A nanobody against a bacterial DUF4911 domain-containing protein

A lone tyrosine stands out among the beta strands that form most of this site on the target, a bacterial DUF4911 domain-containing protein. It shares the surface with aliphatic, small polar and charged residues.

Target sequence: MSIMRSDVLYLRLARAEVAFFRFLLEACDGLAMFTSLGADQAGREVLCLRFAPGARAEVLRMLDGCAPNCTPKVLA

Starting nanobody: QVQLVESGGALVQPGGSLRLSCAASGFTFSDYIMRWYRQAPGKEREWVAAIVIPINFPTYEDSVKGRFTISRDDARNTVYLQMNSLKPEDTAVYYCAAVNVDLLSENGGEEDFDHWGQGTQVTVSS

In silico complex, binder last:
Amino acid sequence: MSIMRSDVLYLRLARAEVAFFRFLLEACDGLAMFTSLGADQAGREVLCLRFAPGARAEVLRMLDGCAPNCTPKVLA
Amino acid sequence: QVQLVESGGALVQPGGSLRLSCAASGFTFSDYIMRWYRQAPGKEREWVAAIVIPINFPTYEDSVKGRFTISRDDARNTVYLQMNSLKPEDTAVYYCAAVNVDLLSENGGEEDFDHWGQGTQVTVSS
């Protein structure tokens, strides 16, 4: 199986919100996965969110729907 | 072929400073995460600092925040770890490692990193 190219978003959110975000994503039936890359100086977690190229719109809708339970900021 | 070569390890006194270098070749940085790991005798390897190249973003393990700084020099294709206020517990072999962001697992652990340097010894002792 060849390695498929993924789309990526880098997200920043409060460390306390990461567990909720993982729970939310697990409920989305394989829409995306993330890897925690560590925290910035203020203790905010940075995630690498990966998904299939055709799923970007769905991913963005999922991120909009996180409020008020978590407020991820798209860094790139 | 990707190659990583660490240098700069030395014996230093507590409170001292040291700068490690990781010279990289054989890949384009743009889609990579570069990490420094360390392993003290009898301990498991632990990550220390990382730089997320695509967004030029450094991250740090809690015990080194404020003391260590990771940076890069694109002209030299090199990543640095500036270590200040060194303590005896910083004694370890320091490794640099690289992974293409496309290959990350959800764990993001050292098993994802398929390119490793050979390590450089840092000893902090009176």
């Amino acid at each position: 199986m060849s390695i498929m190219r993924s789309d990526v978003l880098y997200l920043r959110l409060a460390r306390a919100e990461v567990a909720f975000f993982r729970f939310l994503l697990e409920a989305c039936d394989g829409l995306a996965m993330f890897t925690s890359l560590g925290a910035d100086q203020a203790g905010r977690e940075v995630l690498c969110l990966r998904f299939a190229p055709g799923a970007r719109a769905e991913v963005l809708r999922m991120l909009d729907g996180c409020a008020p339970n978590c407020t991820p900021k798209v860094l790139a | 072929q990707v190659q990583l070569v660490e240098s700069g390890g030395a014996l230093v006194q507590p409170g001292g400073s040291l700068r490690l270098s990781c010279a990289a070749s054989g890949f384009t940085f743009s889609d990579y995460i570069m990490r420094w790991y360390r392993q003290a005798p009898g301990k498991e390897r632990e990550w220390v600092a990382a730089i997320v190249i695509p967004i030029n973003f450094p991250t740090y393990e809690d015990s080194v925040k404020g003391r260590f700084t990771i940076s890069r020099d694109d002209a030299r294709n090199t990543v640095y770890l500036q270590m200040n206020s060194l303590k005896p517990e910083d004694t370890a072999v320091y490794y640099c490692a690289a992974v293409n962001v496309d290959l990350l697992s959800e764990n993001g652990g050292e098993e994802d990193f398929d390119h490793w340097g050979q390590g450089t010894q840092v000893t902090v002792s009176s």

All structures and binding effects described here come from computation, and none has been measured. Each variant makes replacements in the nanobody and is compared with its parent, the best design so far.

What does changing glutamate 106 to phenylalanine in CDR3 do? Predicted affinity stays about level, and the parent is kept. Either side chain lies against the target's Met33, so the ring finds no new partner, while the binder's Thr59 loses its contacts with target Leu37 and Ala39.

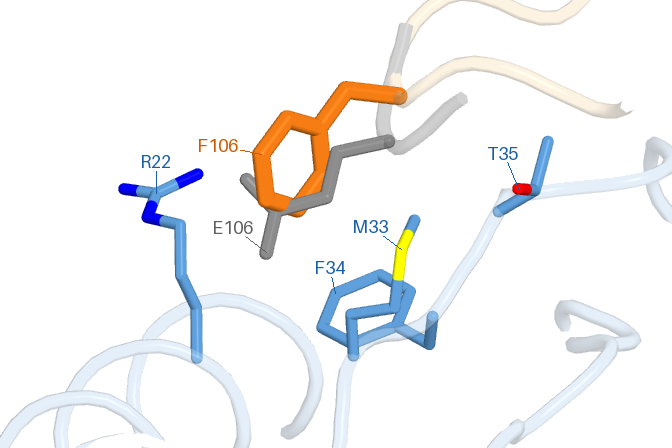
Glutamate 106 to phenylalanine, with the old side chain gray, the new one orange, and target Arg22, Met33, Phe34 and Thr35 blue. The close-ups each come from a single predicted structure, whose polar contacts are dashed; the discussion ignores those that don't recur across predictions.

How about threonine 59 to tyrosine in CDR2 with serine 105 to valine in CDR3? Predicted affinity falls steeply. The parent's two hydroxyls hydrogen bond to the target backbone, at Leu37 and Thr35 respectively. The variant cannot be placed reliably, but valine has no hydroxyl and tyrosine probably holds its own too far out.

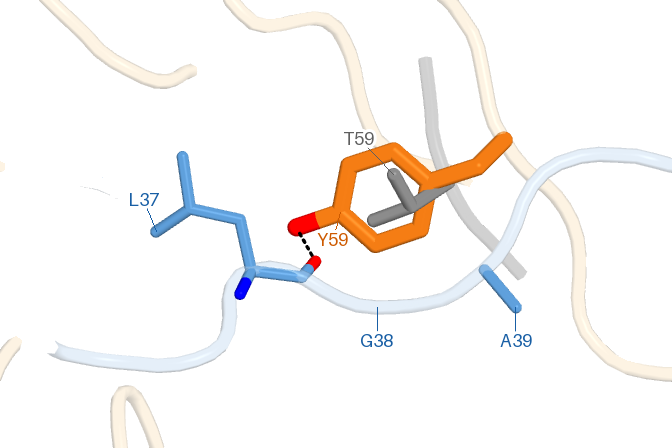
Threonine 59 to tyrosine, beside target Leu37, Gly38 and Ala39.

What follows from phenylalanine 57 to asparagine in CDR2 and leucine 104 to histidine in CDR3? The pair is expected to hurt badly. In the parent, Phe57 rests on target Asp40 and Val46, and Leu104 on target Thr35 and Cys48. No dependable complex emerges, plausibly because two hydrophobic contacts turn polar.

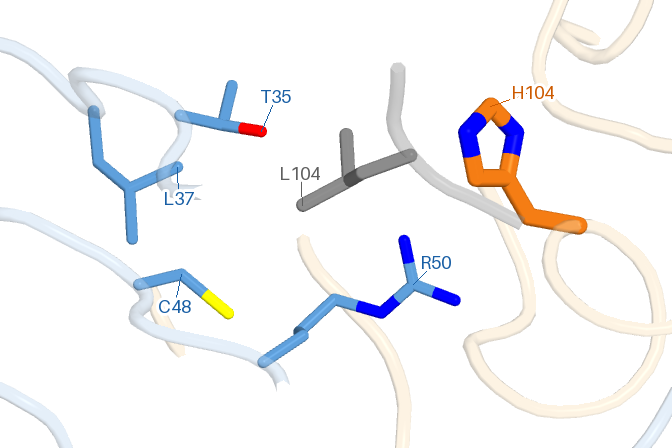
Leucine 104 to histidine, overlaid on the parent's pose near target Thr35, Leu37, Cys48 and Arg50.

And valine 52 to phenylalanine in CDR2 with valine 101 to glutamate in CDR3? Predicted affinity is far lower. Val52 fits against target Tyr10 and Leu37, while Val101 grazes target Tyr10 and Arg50. With the variant's position uncertain, crowding and a partly buried charge are only possible causes.

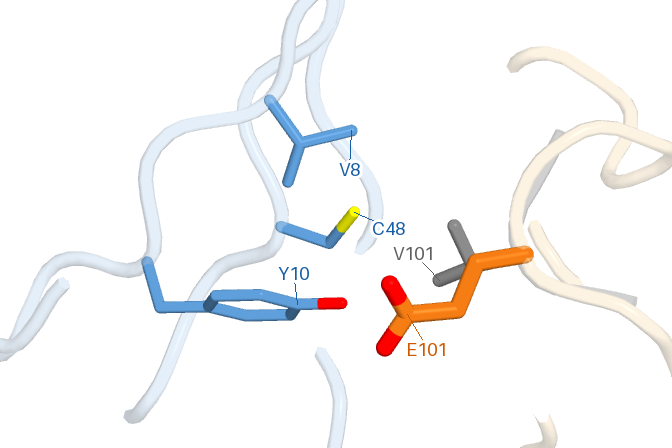
Valine 101 to glutamate, overlaid on the parent's pose near target Val8, Tyr10 and Cys48.

How does isoleucine 33 to methionine in CDR1 fare alongside valine 101 to aspartate? This is predicted to impair binding severely, and it yields no trustworthy arrangement. The parent's Ile33 leans on target Leu37. Both variants with an acid at 101 fare poorly, suggesting that negative charge is unwelcome there, though neither isolates it.

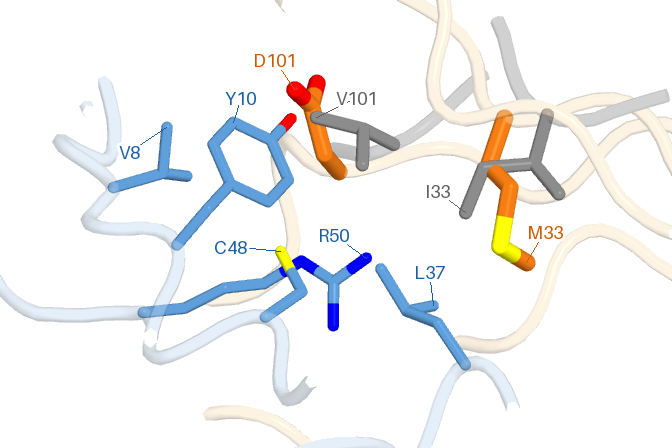
Valine 101 to aspartate and isoleucine 33 to methionine, with target Val8, Tyr10, Leu37 and Arg50.

What of isoleucine 55 to glycine in CDR2, paired with leucine 104 to histidine? Predicted affinity falls. Glycine removes the side chain that meets target Tyr10, and histidine puts a polar ring where leucine meets target Thr35 and Cys48. Either could be responsible, and the new geometry is unresolved.

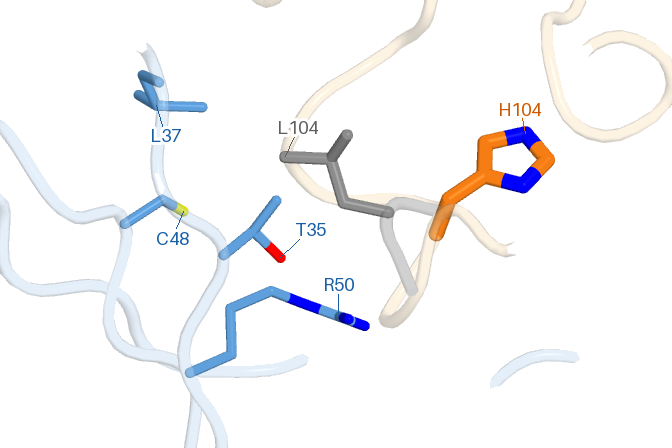
Leucine 104 to histidine, superimposed on the parent's pose by target Thr35, Cys48 and Arg50.

What does leucine 104 to valine do alone? It is expected to hurt greatly. Leucine reaches target Thr35 and Cys48 while its backbone hydrogen bonds to target Arg50, and the variant has no reliable placement. Valine is hydrophobic too, so length and shape probably matter here.

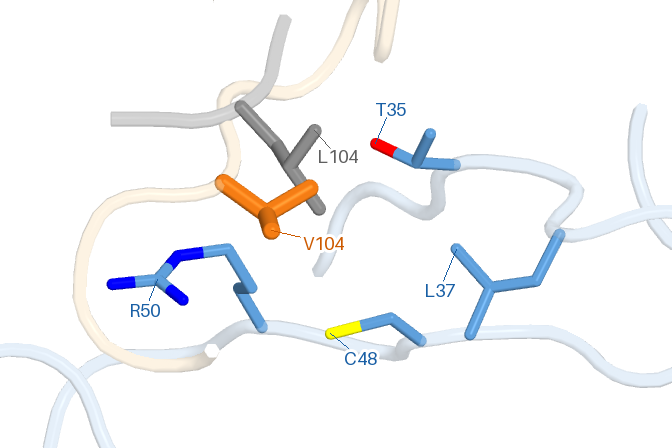
Leucine 104 to valine, with target Thr35, Leu37, Cys48 and Arg50.

How does aspartate 102 to serine in CDR3 compare? Predicted affinity rises, and this variant becomes the parent. The position gives up a salt bridge to target Arg5 and a backbone hydrogen bond to target Arg50, settling against target Ser6. The binder's Phe57 spreads onto target Leu37, Gly38 and Ala39, while its Ile33 and Thr59 lose their hold on that leucine. The smaller, neutral residue may let the loops seat better.

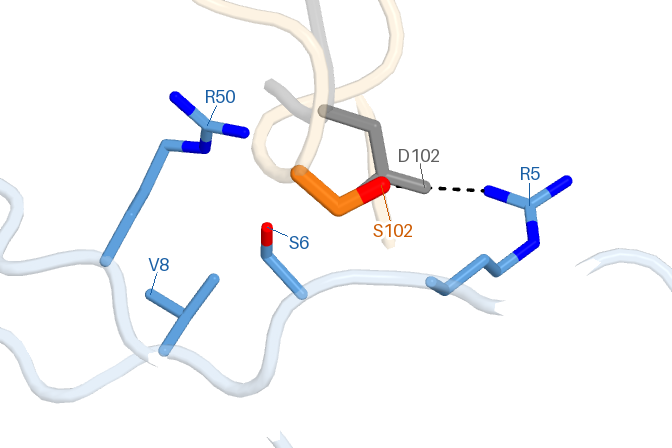
Aspartate 102 to serine, among target Arg5, Ser6, Val8 and Arg50.

What happens with phenylalanine 57 to arginine and glutamate 106 to glutamine? Predicted affinity drops sharply, with no credible complex. The parent's Phe57 covers target Leu37 through Asp40 plus Val46, and its Glu106 touches target Met33. Arginine could in principle pair with that aspartate, but likely substitutes poorly for the ring.

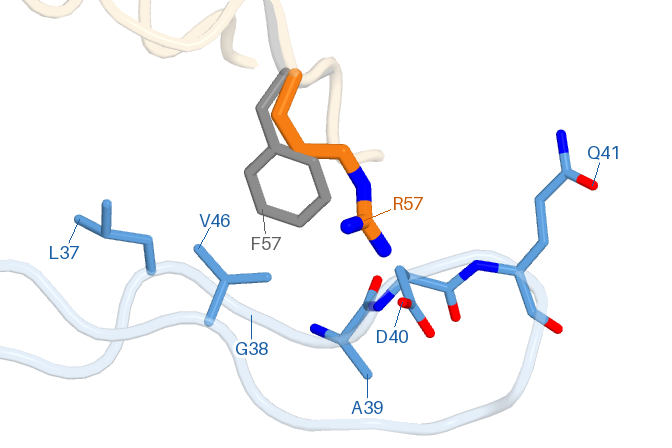
Phenylalanine 57 to arginine, overlaid on the parent's pose near target Leu37 through Gln41 and Val46.

Does aspartate 114 to glutamine in CDR3 make a difference? Predicted binding is essentially unchanged, so the parent stays. Neither residue keeps in contact with the target, which presumably explains the indifference.

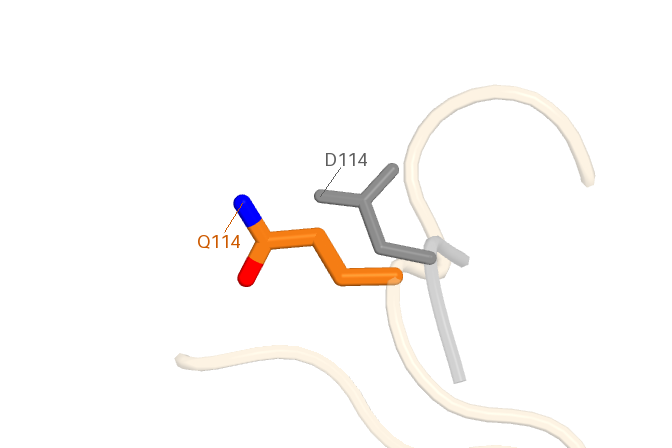
Aspartate 114 to glutamine, with no target residue near enough to draw.

What comes of proline 58 to lysine in CDR2 with glycine 108 to leucine in CDR3? The pair is predicted to improve binding, and both are carried forward. Position 58 has no lasting target contact before or after. Gly108 brushes target Thr35, and leucine extends that light touch to target Ser36 and Leu37. The binder's Asp31 gains a salt bridge to target Arg5, while its Val52 and Ser102 ease away from target Tyr10 and Ser6. Replacing proline and glycine may alter the loops' shapes, but neither replacement can be credited alone.

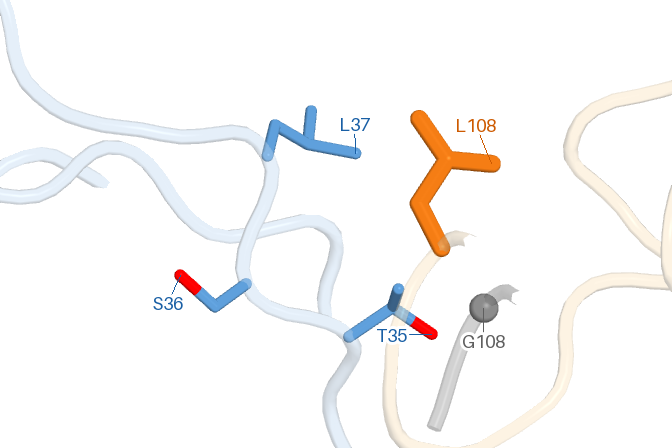
Glycine 108 to leucine, beside target Thr35, Ser36 and Leu37.

What about shortening glutamate 106 to aspartate? Predicted affinity is much the same, and glutamate is retained. A salt bridge to target Arg22 in this parent gives way to one with target Arg50. The binder's Ser102 gains hydrogen bonds to target Arg5 and Ser6 as its Asp31 loses the bridge to that arginine, so the exchanges may cancel.

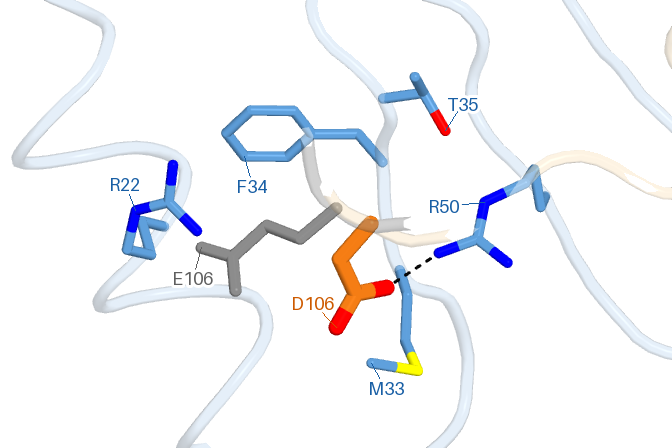
Glutamate 106 to aspartate, with target Arg22, Met33 and Arg50.

How do phenylalanine 57 to valine and leucine 104 to valine fare together? Predicted affinity is much lower. Of their former target partners, position 57 keeps only Val46 and position 104 only Thr35. The nanobody shifts, bringing its Trp47 onto target Gly38 and pulling its Pro54 off target Tyr10. The smaller side chains seem unable to hold the original fit.

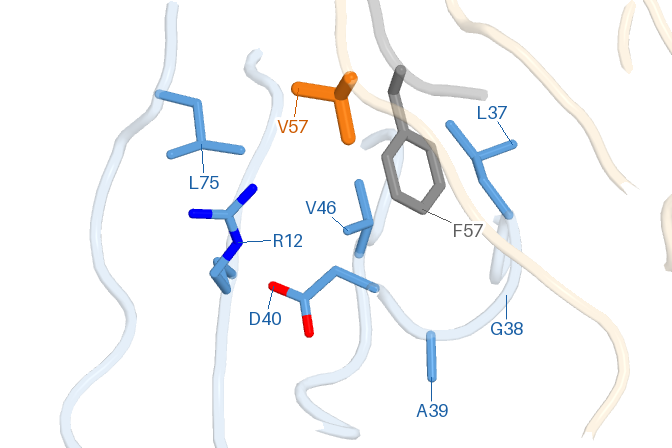
Phenylalanine 57 to valine, near target Leu37 through Asp40, Val46 and Leu75.

And isoleucine 55 to methionine with valine 101 to phenylalanine? These are expected to hurt considerably. In the parent, Ile55 meets target Tyr10 and Val101 meets target Val8. A ring at 101 may be too bulky, though the variant's placement is too uncertain to show it.

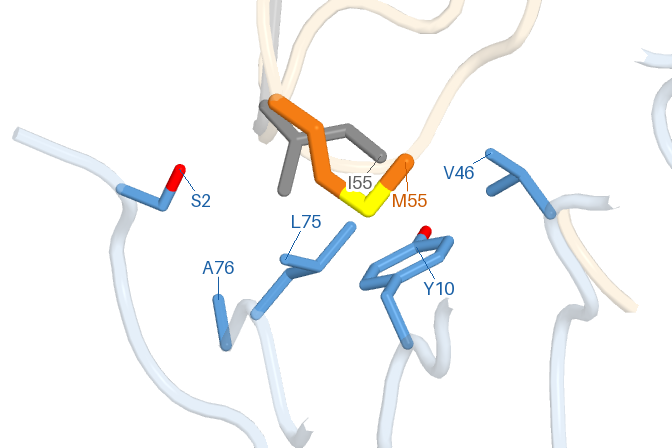
Isoleucine 55 to methionine, with target Tyr10, Val46, Leu75 and Ala76.

What is the effect of isoleucine 33 to leucine with leucine 103 to histidine in CDR3? The combination is expected to help, and it becomes the parent. Position 33 loses a faint contact with target Leu37, while 103, previously without a stable partner, now skims target Arg50. The backbone of the binder's Ser102 gains a hydrogen bond to that arginine. This may contribute, but such small changes do not clearly explain the gain.

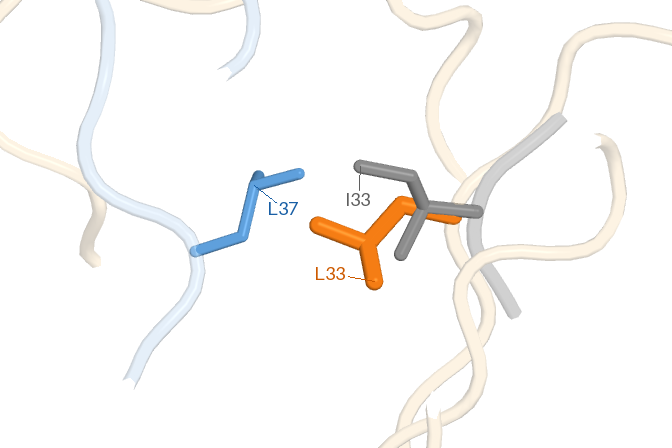
Isoleucine 33 to leucine, near target Leu37.

What results from valine 52 to isoleucine and proline 54 to phenylalanine, both in CDR2? Predicted affinity is lower. Position 52 still meets target Tyr10 and Leu37, and 54 keeps that tyrosine while adding target Ile3 and Ala76. The binder's Thr59 also gains a hydrogen bond to the backbone of target Ala39. The contacts leave the loss unexplained, though proline's rigidity may be missed.

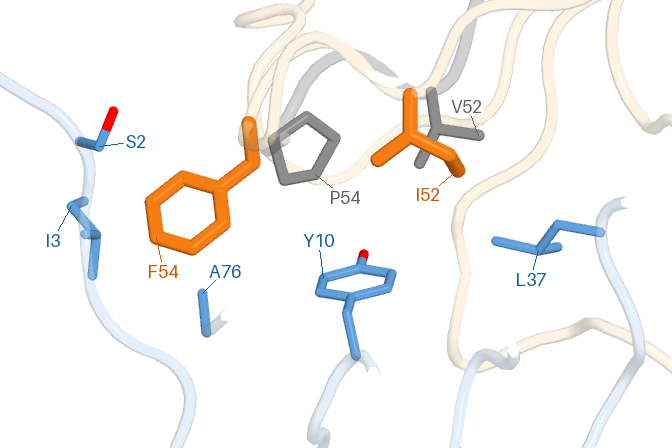
Proline 54 to phenylalanine and valine 52 to isoleucine, with target Ile3, Tyr10, Leu37 and Ala76.

How does leucine 104 to valine behave alongside glutamate 106 to asparagine? The variant is predicted to impair binding. Valine keeps target Thr35 and the backbone bond to target Arg50, but misses target Cys48. Position 106 trades target Met33 for a hydrogen bond to the same arginine, while the binder's Ser102 loses its own. Valine's short reach is again a likely factor.

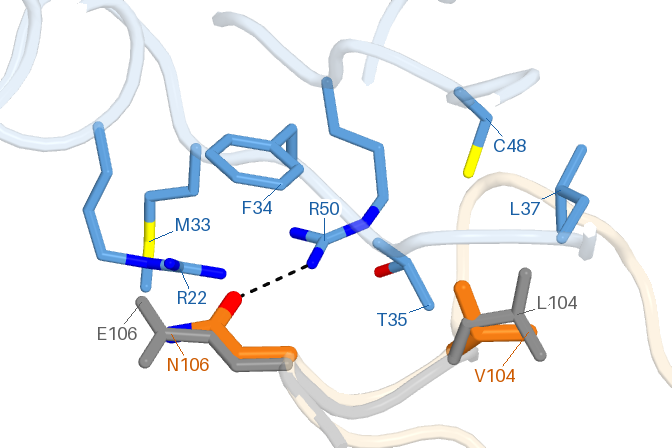
Leucine 104 to valine and glutamate 106 to asparagine, with target Met33, Thr35, Cys48 and Arg50.

What do phenylalanine 57 to valine and leucine 104 to valine do in the current parent? Predicted affinity falls a long way. Val57 loses target Leu37 through Asp40, touching only target Val46 and Leu75, and Val104 loses target Cys48 and Arg50. The nanobody again slides, which suggests that the larger pair anchors it.

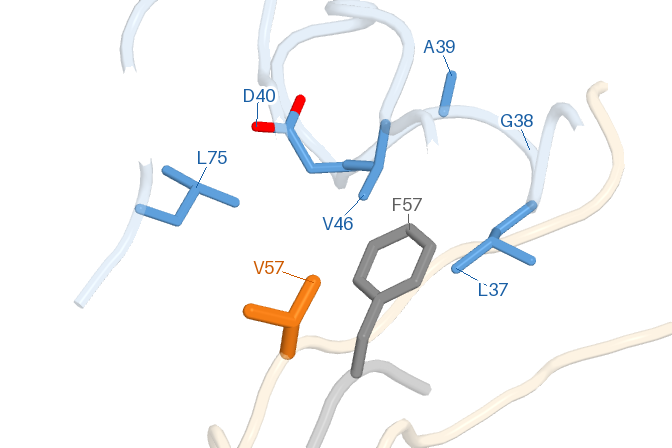
Phenylalanine 57 to valine, beside target Leu37, Gly38, Ala39, Asp40, Val46 and Leu75.

The best design overall combines isoleucine 33 to leucine, proline 58 to lysine, aspartate 102 to serine, leucine 103 to histidine and glycine 108 to leucine. Its predicted affinity is far higher than the starting nanobody's, and its interface is modelled with confidence.

Final nanobody: QVQLVESGGALVQPGGSLRLSCAASGFTFSDYLMRWYRQAPGKEREWVAAIVIPINFKTYEDSVKGRFTISRDDARNTVYLQMNSLKPEDTAVYYCAAVNVSHLSENLGEEDFDHWGQGTQVTVSS

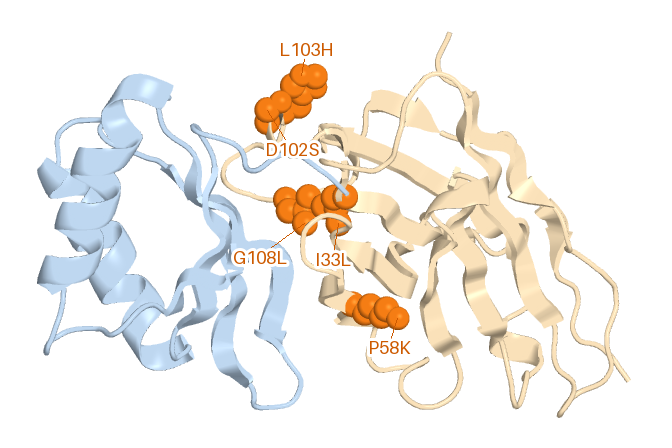
The final complex, with the target pale blue, the binder pale orange and side chains that differ from the start as orange spheres.

So what does this target want from a binder? The predictions favor well-fitted hydrophobic side chains on its strands. Leucine at binder position 104, reaching target Thr35 and Cys48, has the most direct support. Phenylalanine at 57 covers target Leu37 through Asp40 and Val46, and the binder's Val52, Pro54 and Ile55 gather around target Tyr10, although these positions are changed only in paired replacements. In CDR3, the predictions favor small, neutral serine over aspartate at 102, and the best model has backbone hydrogen bonds from 102 and 104 to target Arg50 and from 105 to target Thr35. Binder positions 106 and 114 tolerate the single replacements tried, and the other gains come from pairs at the interface's margins. The predictions argue against shortening Leu104 and, less directly, against polar residues at 57 or 104, a small one at 57, acids or rings at 101, and extra bulk around the target's tyrosine.